The starting design was a 116-residue nanobody set against a mostly helical face of a DUF1273 domain-containing protein from a Clostridiales bacterium. All the structures and binding outcomes here were computed, and none was measured.

Target: MNLCNITPPEQTCCFTGHRRIQPSQVEELNKRLSSIIDTLYKEGVRHFRCGGALGFDSLAALAVIRSKREHSDIRLILILPCIDQTHGWSRADERIYERIRESADEVVYTATEYSRQNMLLRDRALVDGCGICVAYMNSASGGTGYTVRYAVRSGLRVLNLGKSAIPIFTTA

Starting nanobody: EVKLVESGGGLVQPGGSLRLSCAASGSGSFLFEMGWYRQTPGKQRDLVADIILFDLIHYGDSVKGRFTISRDNTKNTVYLQMNSLKPEDTAVYYCYGYRLLSGEYWGQGTQVTVSS

Folding the sequences together gives this model.
Amino acid sequence: MNLCNITPPEQTCCFTGHRRIQPSQVEELNKRLSSIIDTLYKEGVRHFRCGGALGFDSLAALAVIRSKREHSDIRLILILPCIDQTHGWSRADERIYERIRESADEVVYTATEYSRQNMLLRDRALVDGCGICVAYMNSASGGTGYTVRYAVRSGLRVLNLGKSAIPIFTTA
Amino acid sequence: EVKLVESGGGLVQPGGSLRLSCAASGSGSFLFEMGWYRQTPGKQRDLVADIILFDLIHYGDSVKGRFTISRDNTKNTVYLQMNSLKPEDTAVYYCYGYRLLSGEYWGQGTQVTVSS
Repeated sequence: MNLCNITPPEQTCCFTGHRRIQPSQVEELNKRLSSIIDTLYKEGVRHFRCGGALGFDSLAALAVIRSKREHSDIRLILILPCIDQTHGWSRADERIYERIRESADEVVYTATEYSRQNMLLRDRALVDGCGICVAYMNSASGGTGYTVRYAVRSGLRVLNLGKSAIPIFTTA
Repeated sequence: EVKLVESGGGLVQPGGSLRLSCAASGSGSFLFEMGWYRQTPGKQRDLVADIILFDLIHYGDSVKGRFTISRDNTKNTVYLQMNSLKPEDTAVYYCYGYRLLSGEYWGQGTQVTVSS
């Protein structure tokens, strides 16, 4: 059954972020992801949604997998745009994607094939039904910017780990 | 530029143990994935074990249960503990590293010989 439809939004967090991450930033971002997931868990968040893209999505999914080992009630849900998302990826990147997918509690494909429209459908499916969005956004343009703006307009609490600020952080 | 340096290879009797280590130098960042491959004469390199960050570990079927991969949290160093060694484990063992979306790195290899 589709557990996402019955879970309160305040217990569900999605992740969105850039595909390219400076190698020098990977270690710090990995640590920050673990810290923010721990904080959200203490606030009652149990369901974490990740896309299957390279870059931030990979780091976020791995951080959730790490937290699942300490908290058995954490669920990792992958919201993927299509079955053949890894077309054209290196063998190493495809291997990493497959290992992450095998570790997820649920995998949802929002379409059967790639298209611009299907990527937008995935972005909405990632956000809809969530109360929190953790982003890695250094620029307001592009797919990450679109997804964050959609999350803001949908009333989600947005926590940005990147350089760009979105006025709706709930730290106040 | 990243360089991978292996150590710990050698000669050991069947049933014995060895511990390999591989240190990454010249990098300002963590490698996203580190691991070990091995190659016997006349064969292709085979995956022995890898670890993605500190989280996902995978072993080749022939070493599962006997070998353990681990990674130092504060250093770009990966270890391979090899127990219950068999003559079939004789090979050159190569350290492997991968920077996400960037590139693969290989060590020069270290010989492991399991013989009576």

Numbering is sequential along each chain, with no antibody scheme. The binder's Phe32, Ile52, Leu53 and Leu56 covered a hydrophobic patch around target Leu62 and Ile96. Its acidic Glu33, Asp50 and Asp55 paired with arginines on the target's helices, while CDR3 reached toward target Leu54, Ala92 and Asp93. Each candidate was built on the current lead, the best design up to that point.

## Candidate 1: Tyr98His

Tyr98, in CDR3, lay against target Ala92, Asp93 and Ile96 and hydrogen-bonded to Asp93. Relative to the starting design, Tyr98His made the nanobody a better predicted binder, and this became the current lead.

Histidine kept all those contacts, while binder Glu33 and Leu100 now reached target Ile96. The smaller ring may have let its neighbours settle closer without sacrificing the hydrogen bond.

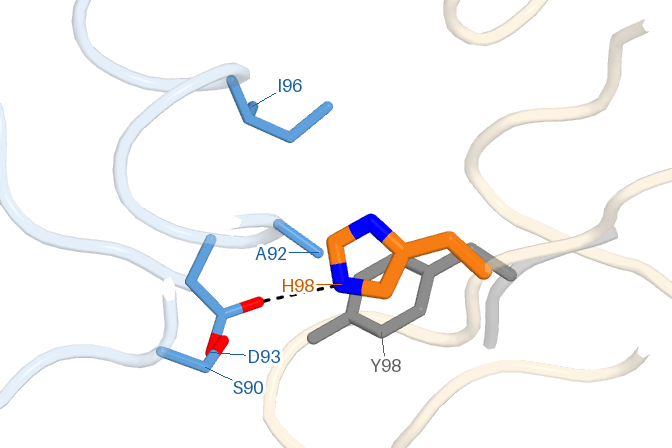
Tyr98His, with the old side chain in gray, the new one in orange, and target Ser90, Ala92, Asp93 and Ile96 in blue. The close-ups each come from a single predicted structure, whose polar contacts are dashed; a bond that most other predictions lack is treated as absent in the text.

## Candidate 2: Leu53Ile

In CDR2, Leu53 rested on target Leu62. Incorporating Leu53Ile was predicted to reduce affinity, so it was dropped.

Isoleucine still touched Leu62, but binder Asp50 lost its salt bridge to target Arg95, and binder Leu56 left target Arg99. Branching nearer the backbone perhaps shifted the loop.

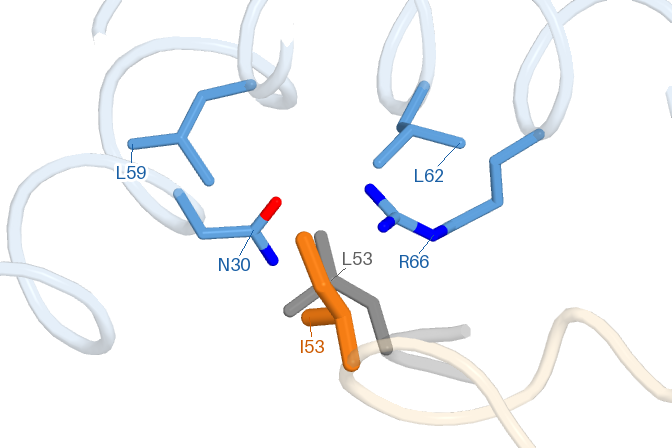
Leu53Ile beside target Asn30, Leu59, Leu62 and Arg66.

## Candidate 3: Glu33Leu

Glu33, in CDR1, formed a salt bridge with target Arg95 and touched Ile96. For this binder, Glu33Leu hindered modelled binding and was discarded.

Leucine only grazed target Ile96 and Arg99, and binder Asp50 also lost its bridge to Arg95. Charge pairing had apparently been traded for very little hydrophobic burial.

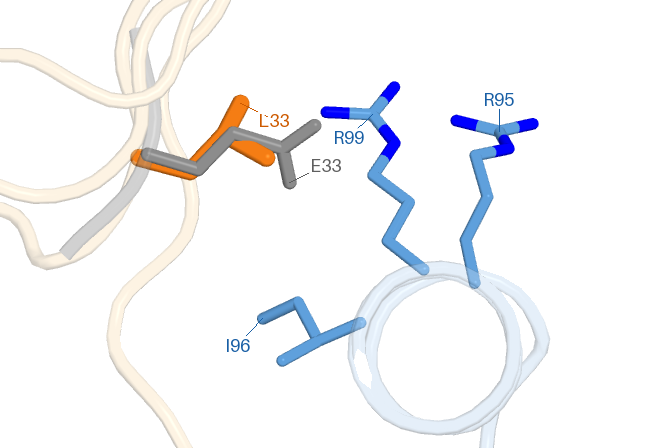
Glu33Leu with target Arg95, Ile96 and Arg99.

## Candidate 4: Glu33Ile/Leu100Phe

This pair replaced the same glutamate along with CDR3's Leu100, which contacted target Leu54 and Ile96. The variant was expected to bind less tightly than the current lead and was set aside.

Ile33 touched target Ile96 but could form no salt bridge. Phe100 moved onto target Ile21, Val26, Gly55, Ser58 and Leu59. The missing charge plausibly mattered, though either edit could have contributed.

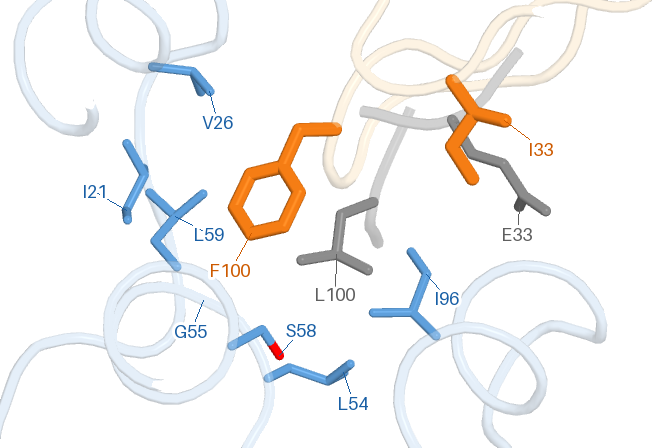
Glu33Ile/Leu100Phe among target Ile21, Val26, Leu54, Leu59 and Ile96.

## Candidate 5: Arg99His

The binder's own Arg99, in CDR3, leaned on target Pro23. Arg99His versus the current lead was a predicted tie, so arginine stayed.

Histidine also touched Pro23, although binder His98 lost some packing. That contact probably had little need of a positive charge.

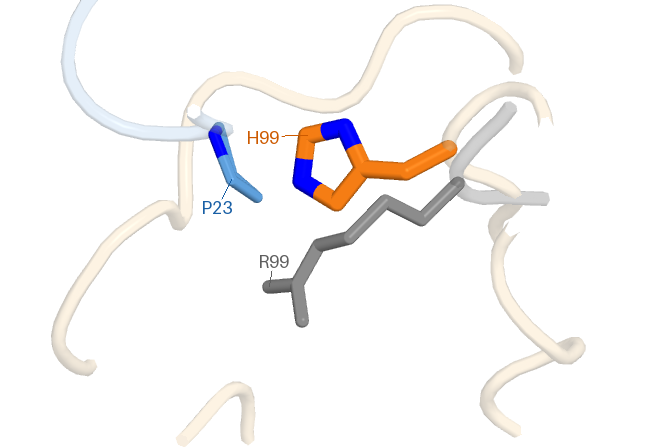
Binder Arg99His next to target Pro23.

## Candidate 6: Leu101Gly

Leu101, in CDR3, touched target Arg19, Arg20 and Leu54, and its backbone hydrogen-bonded to Asp93. Against the current lead, Leu101Gly won on computed affinity and was carried forward.

Glycine gave up the side-chain contacts but kept the backbone bond. Binder Glu33 gained a salt bridge to target Arg99, and CDR2 picked up target Glu27 and Asn30, though binder Ile52 lost some packing. Glycine's flexibility may have eased the loop into a better fit.

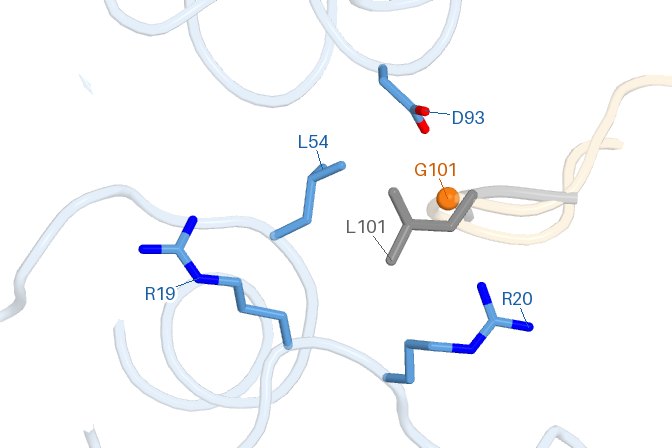
Leu101Gly with target Arg19, Arg20, Leu54 and Asp93.

## Candidate 7: Glu33Thr/Leu100Arg

Glu33 now bridged target Arg95 and Arg99, while Leu100 still met target Leu54 and Ile96. Relative to the current lead, Glu33Thr/Leu100Arg gave a poorer predicted binder, and neither edit was kept.

Arg100 paired with target Asp93, hydrogen-bonded to Ser58 and touched Ile96, which Thr33 only skimmed. The new polar contacts seemingly could not repay the loss of Glu33's bridges and binder Gly101's backbone bond.

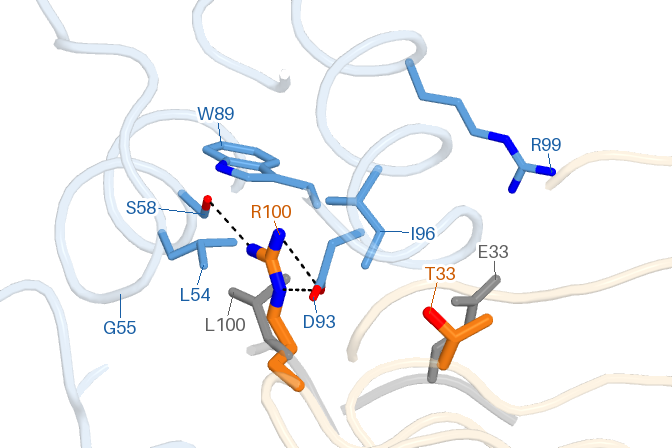
Glu33Thr/Leu100Arg near target Leu54, Ser58, Asp93, Ile96 and Arg99.

## Candidate 8: His58Tyr/Leu100Phe

His58, in CDR2, lay against target Arg99, and Leu100 spanned target Leu54 and Ile96. Incorporating His58Tyr/Leu100Phe left predicted affinity about the same, so the current lead stood.

Tyr58 kept the arginine contact. Phe100 again shifted toward target Ile21 and Val26, and binder Gly101 lost its bond to target Asp93. Both edits could have been neutral, or their effects could have cancelled.

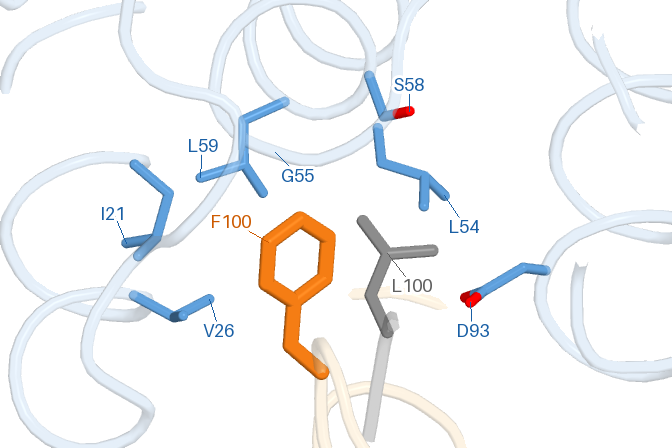
Leu100Phe with target Ile21, Val26, Leu54, Leu59 and Asp93.

## Candidate 9: Asp50Trp/Glu104Asp

Asp50, in CDR2, formed a salt bridge with target Arg99, and CDR3's Glu104 just brushed target Ala92. For this binder, Asp50Trp/Glu104Asp severely hindered predicted binding and was rejected.

The variant could not be placed reliably on the target, leaving no new contacts to interpret. Putting a bulky indole in place of a paired acid was a plausible cause, but the edits were not separated.

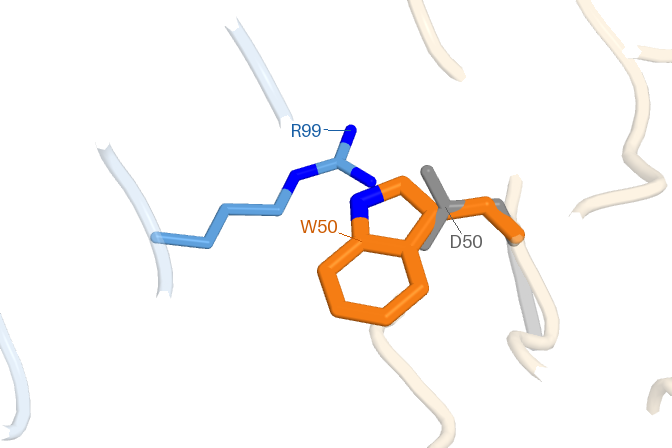
Asp50Trp with target Arg99.

## Candidate 10: Leu100Phe

Here Leu100, the partner of target Leu54 and Ile96, was changed alone. The Leu100Phe variant was modelled as binding less tightly than the current lead, so leucine remained.

The ring reached target Ile21, Val26, Gly55, Ser58 and Leu59, but left both of leucine's partners. Binder His98's packing and Gly101's bond to target Asp93 also went, and these losses likely outweighed the new surface. By comparison, His58Tyr appeared to have offset this cost in candidate 8.

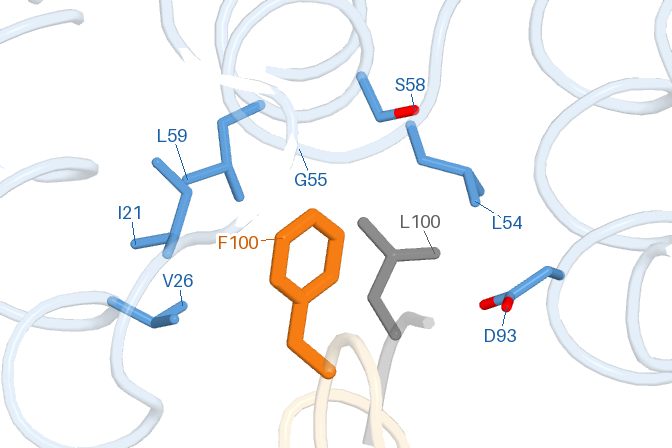
Leu100Phe among target Ile21, Val26, Leu54, Ser58 and Asp93.

## Candidate 11: Leu56Ile/His58Tyr

In CDR2, Leu56 touched target Leu62 and Arg66, and His58 touched target Arg99. For Leu56Ile/His58Tyr versus the current lead, the predicted advantage went to the variant, and both edits were adopted.

Ile56 retained only Leu62, and Tyr58 stayed on Arg99, so the contacts alone did not explain the gain. Candidates 8 and 10 pointed toward tyrosine, whose larger ring may cover arginine better. Isoleucine's contribution remained unknown.

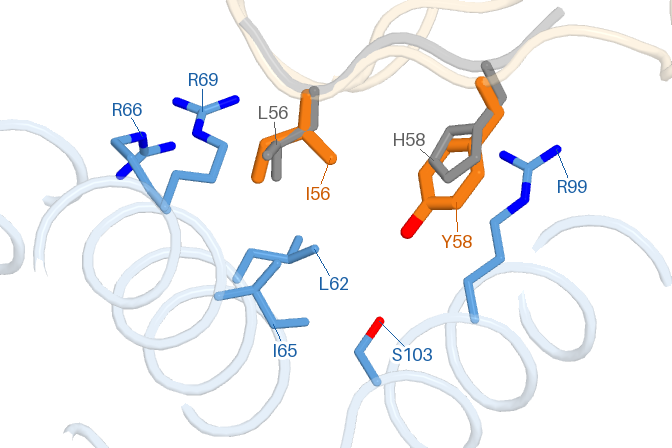
Leu56Ile/His58Tyr beside target Leu62, Ile65, Arg66 and Arg99.

## Candidate 12: Leu100Phe

With CDR2 updated, Leu100 still sat against target Leu54 and Ile96. Against the current lead, Leu100Phe lost on predicted affinity and was not retained.

Phenylalanine moved to target Ile21, Val26, Gly55 and Leu59, and binder Gly101 again lost its backbone bond. The ring's poor fit was probably local to CDR3.

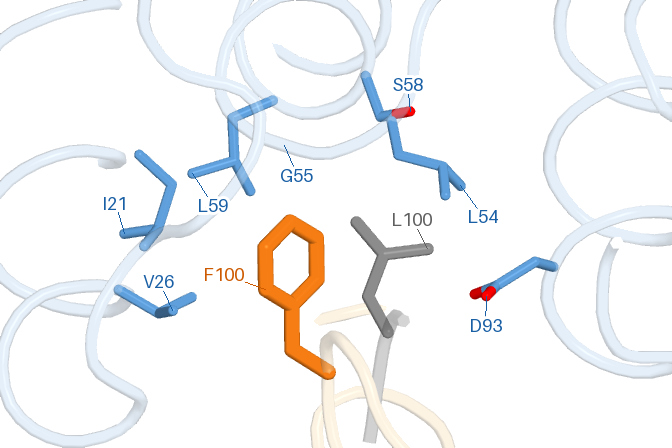
Leu100Phe near target Ile21, Val26, Gly55, Leu59 and Asp93.

## Candidate 13: Asp55Gly/Leu100Phe

Asp55, in CDR2, formed salt bridges with target Arg66 and Arg69, plus a backbone hydrogen bond to Arg69. Leu100 had its usual partners. Relative to the current lead, Asp55Gly/Leu100Phe made a far poorer predicted binder and was dropped.

Gly55 kept only the backbone bond. Phe100 shifted as before, and binder His98 and Gly101 both lost their hold on target Asp93. The steeper fall than with Leu100Phe alone suggested that Asp55's bridges mattered.

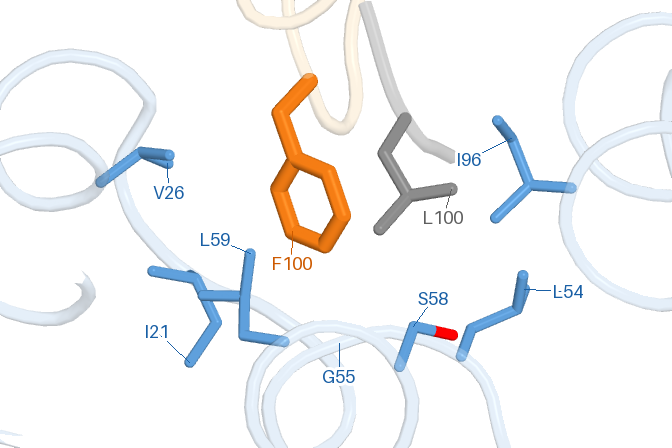
Leu100Phe with target Ile21, Val26, Leu54, Leu59 and Ile96.

## Candidate 14: Glu104Gln

Glu104, in CDR3, now rested on target Ala92. Incorporating Glu104Gln was expected to reduce affinity, so glutamate stayed.

Glutamine made the same contact, leaving no obvious structural explanation. A longer-range attraction to target Arg95 may have disappeared with the charge.

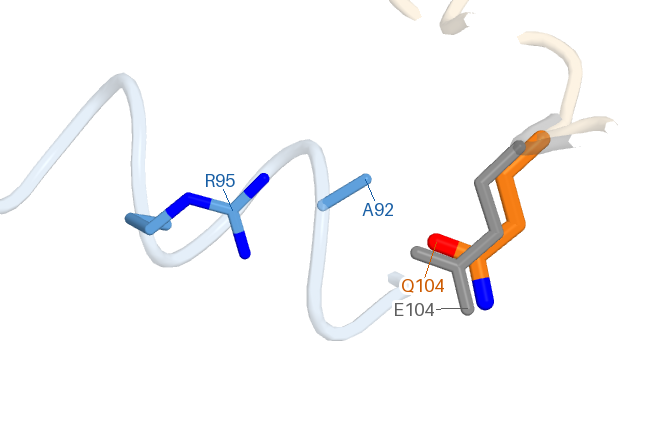
Glu104Gln beside target Ala92 and Arg95.

## Candidate 15: Ile57Thr

Ile57, in CDR2, had no lasting contact with the target. For this binder, Ile57Thr hindered computed binding and was discarded.

Threonine did not engage the target either, but binder Phe54 moved from target Glu27 to Asn30, Leu62 and Ala63, and binder Asp55 lost its bridge to target Arg66. Isoleucine may have been supporting the loop's shape.

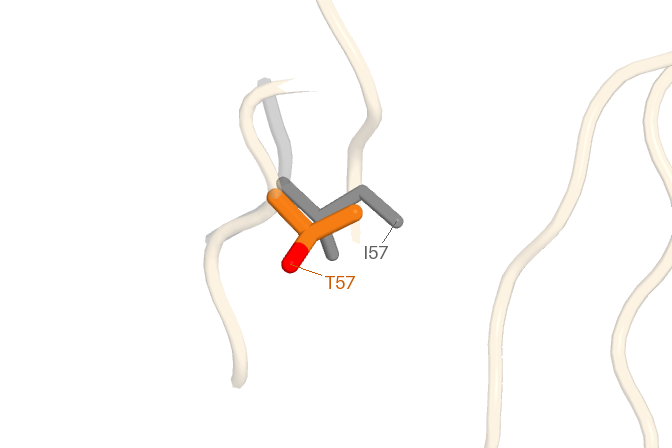
Ile57Thr, with no target residue near enough to draw.

## Candidate 16: Leu100Ile

This edit swapped Leu100, lying against target Leu54 and Ile96, for its isomer. The Leu100Ile variant was predicted to bind less tightly than the current lead and was set aside.

Isoleucine kept Leu54 but missed Ile96. Shape seemed decisive, since only leucine, among the residues tried here, reached both.

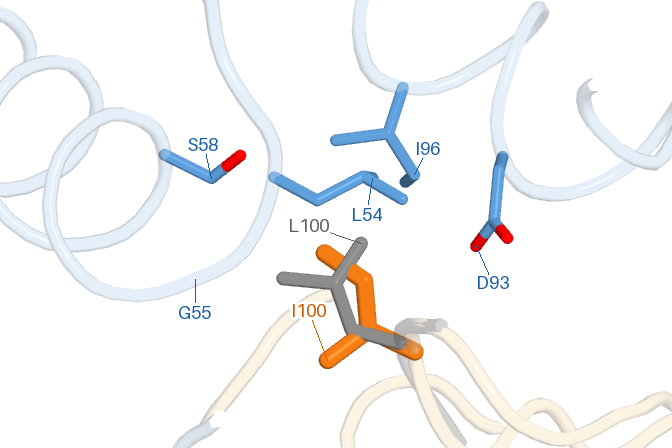
Leu100Ile with target Leu54, Gly55, Ser58, Asp93 and Ile96.

## Candidate 17: Ser102Arg

Ser102, in CDR3, made no consistent target contact. Ser102Arg versus the current lead came out as a tie in modelled binding, so serine remained.

Arginine touched target Pro23 and hydrogen-bonded to the backbone of Ile21, but also approached target Arg20. Repulsion between like charges may have cancelled the benefit.

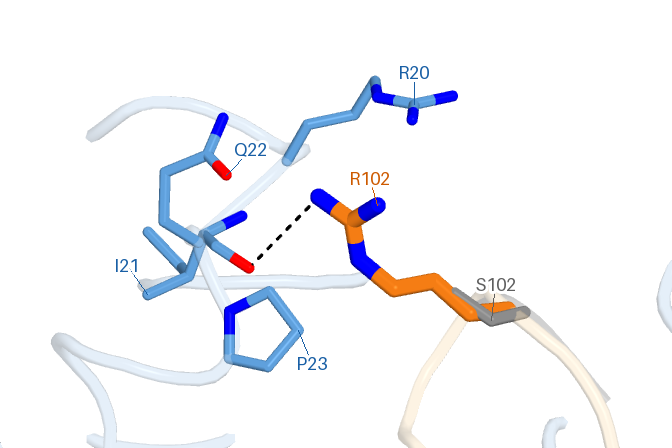
Ser102Arg near target Arg20, Ile21, Gln22 and Pro23.

## The resulting design and what this target wants

The best design was candidate 11, carrying Leu56Ile/His58Tyr/Tyr98His/Leu101Gly. It was predicted to bind far better than the start, with a confidently modelled interface.

Final nanobody: EVKLVESGGGLVQPGGSLRLSCAASGSGSFLFEMGWYRQTPGKQRDLVADIILFDIIYYGDSVKGRFTISRDNTKNTVYLQMNSLKPEDTAVYYCYGHRLGSGEYWGQGTQVTVSS

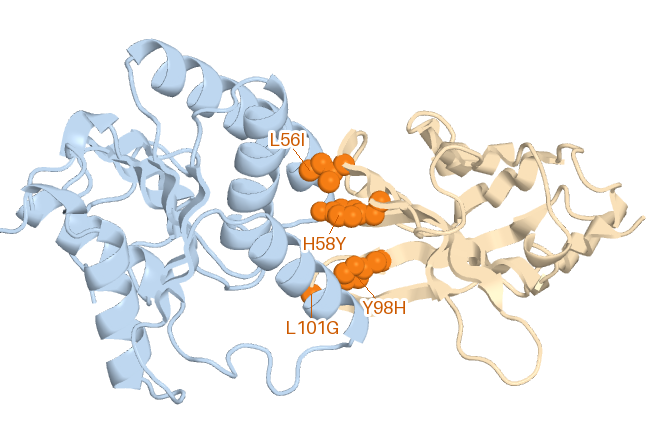
The final complex, with the target in pale blue, the binder in pale orange and the side chains changed from the start as orange spheres.

The predictions favored a hydrophobic centre bordered by acids. Binder Phe32, Ile52 and Ile56 covered the target's Leu59, Leu62 and Ile96 patch. Binder Glu33 and Asp50 paired with target Arg99, and Asp55 with target Arg66 and Arg69. Tyrosines supported this border, with binder Tyr58 lying on target Arg99 and binder Tyr37 and Tyr96 hydrogen-bonding to target Arg95.

In CDR3, the predictions favored a compact fit: histidine at 98 and glycine at 101 bonding to target Asp93, and leucine at 100 spanning target Leu54 and Ile96. They went against every candidate that removed the binder's negative charge at 33, 50, 55 or 104, although some of those carried a second edit. They also argued for keeping binder Leu53 and Ile57, and for avoiding a bulkier or differently branched residue at 100, even one that touches more of the target.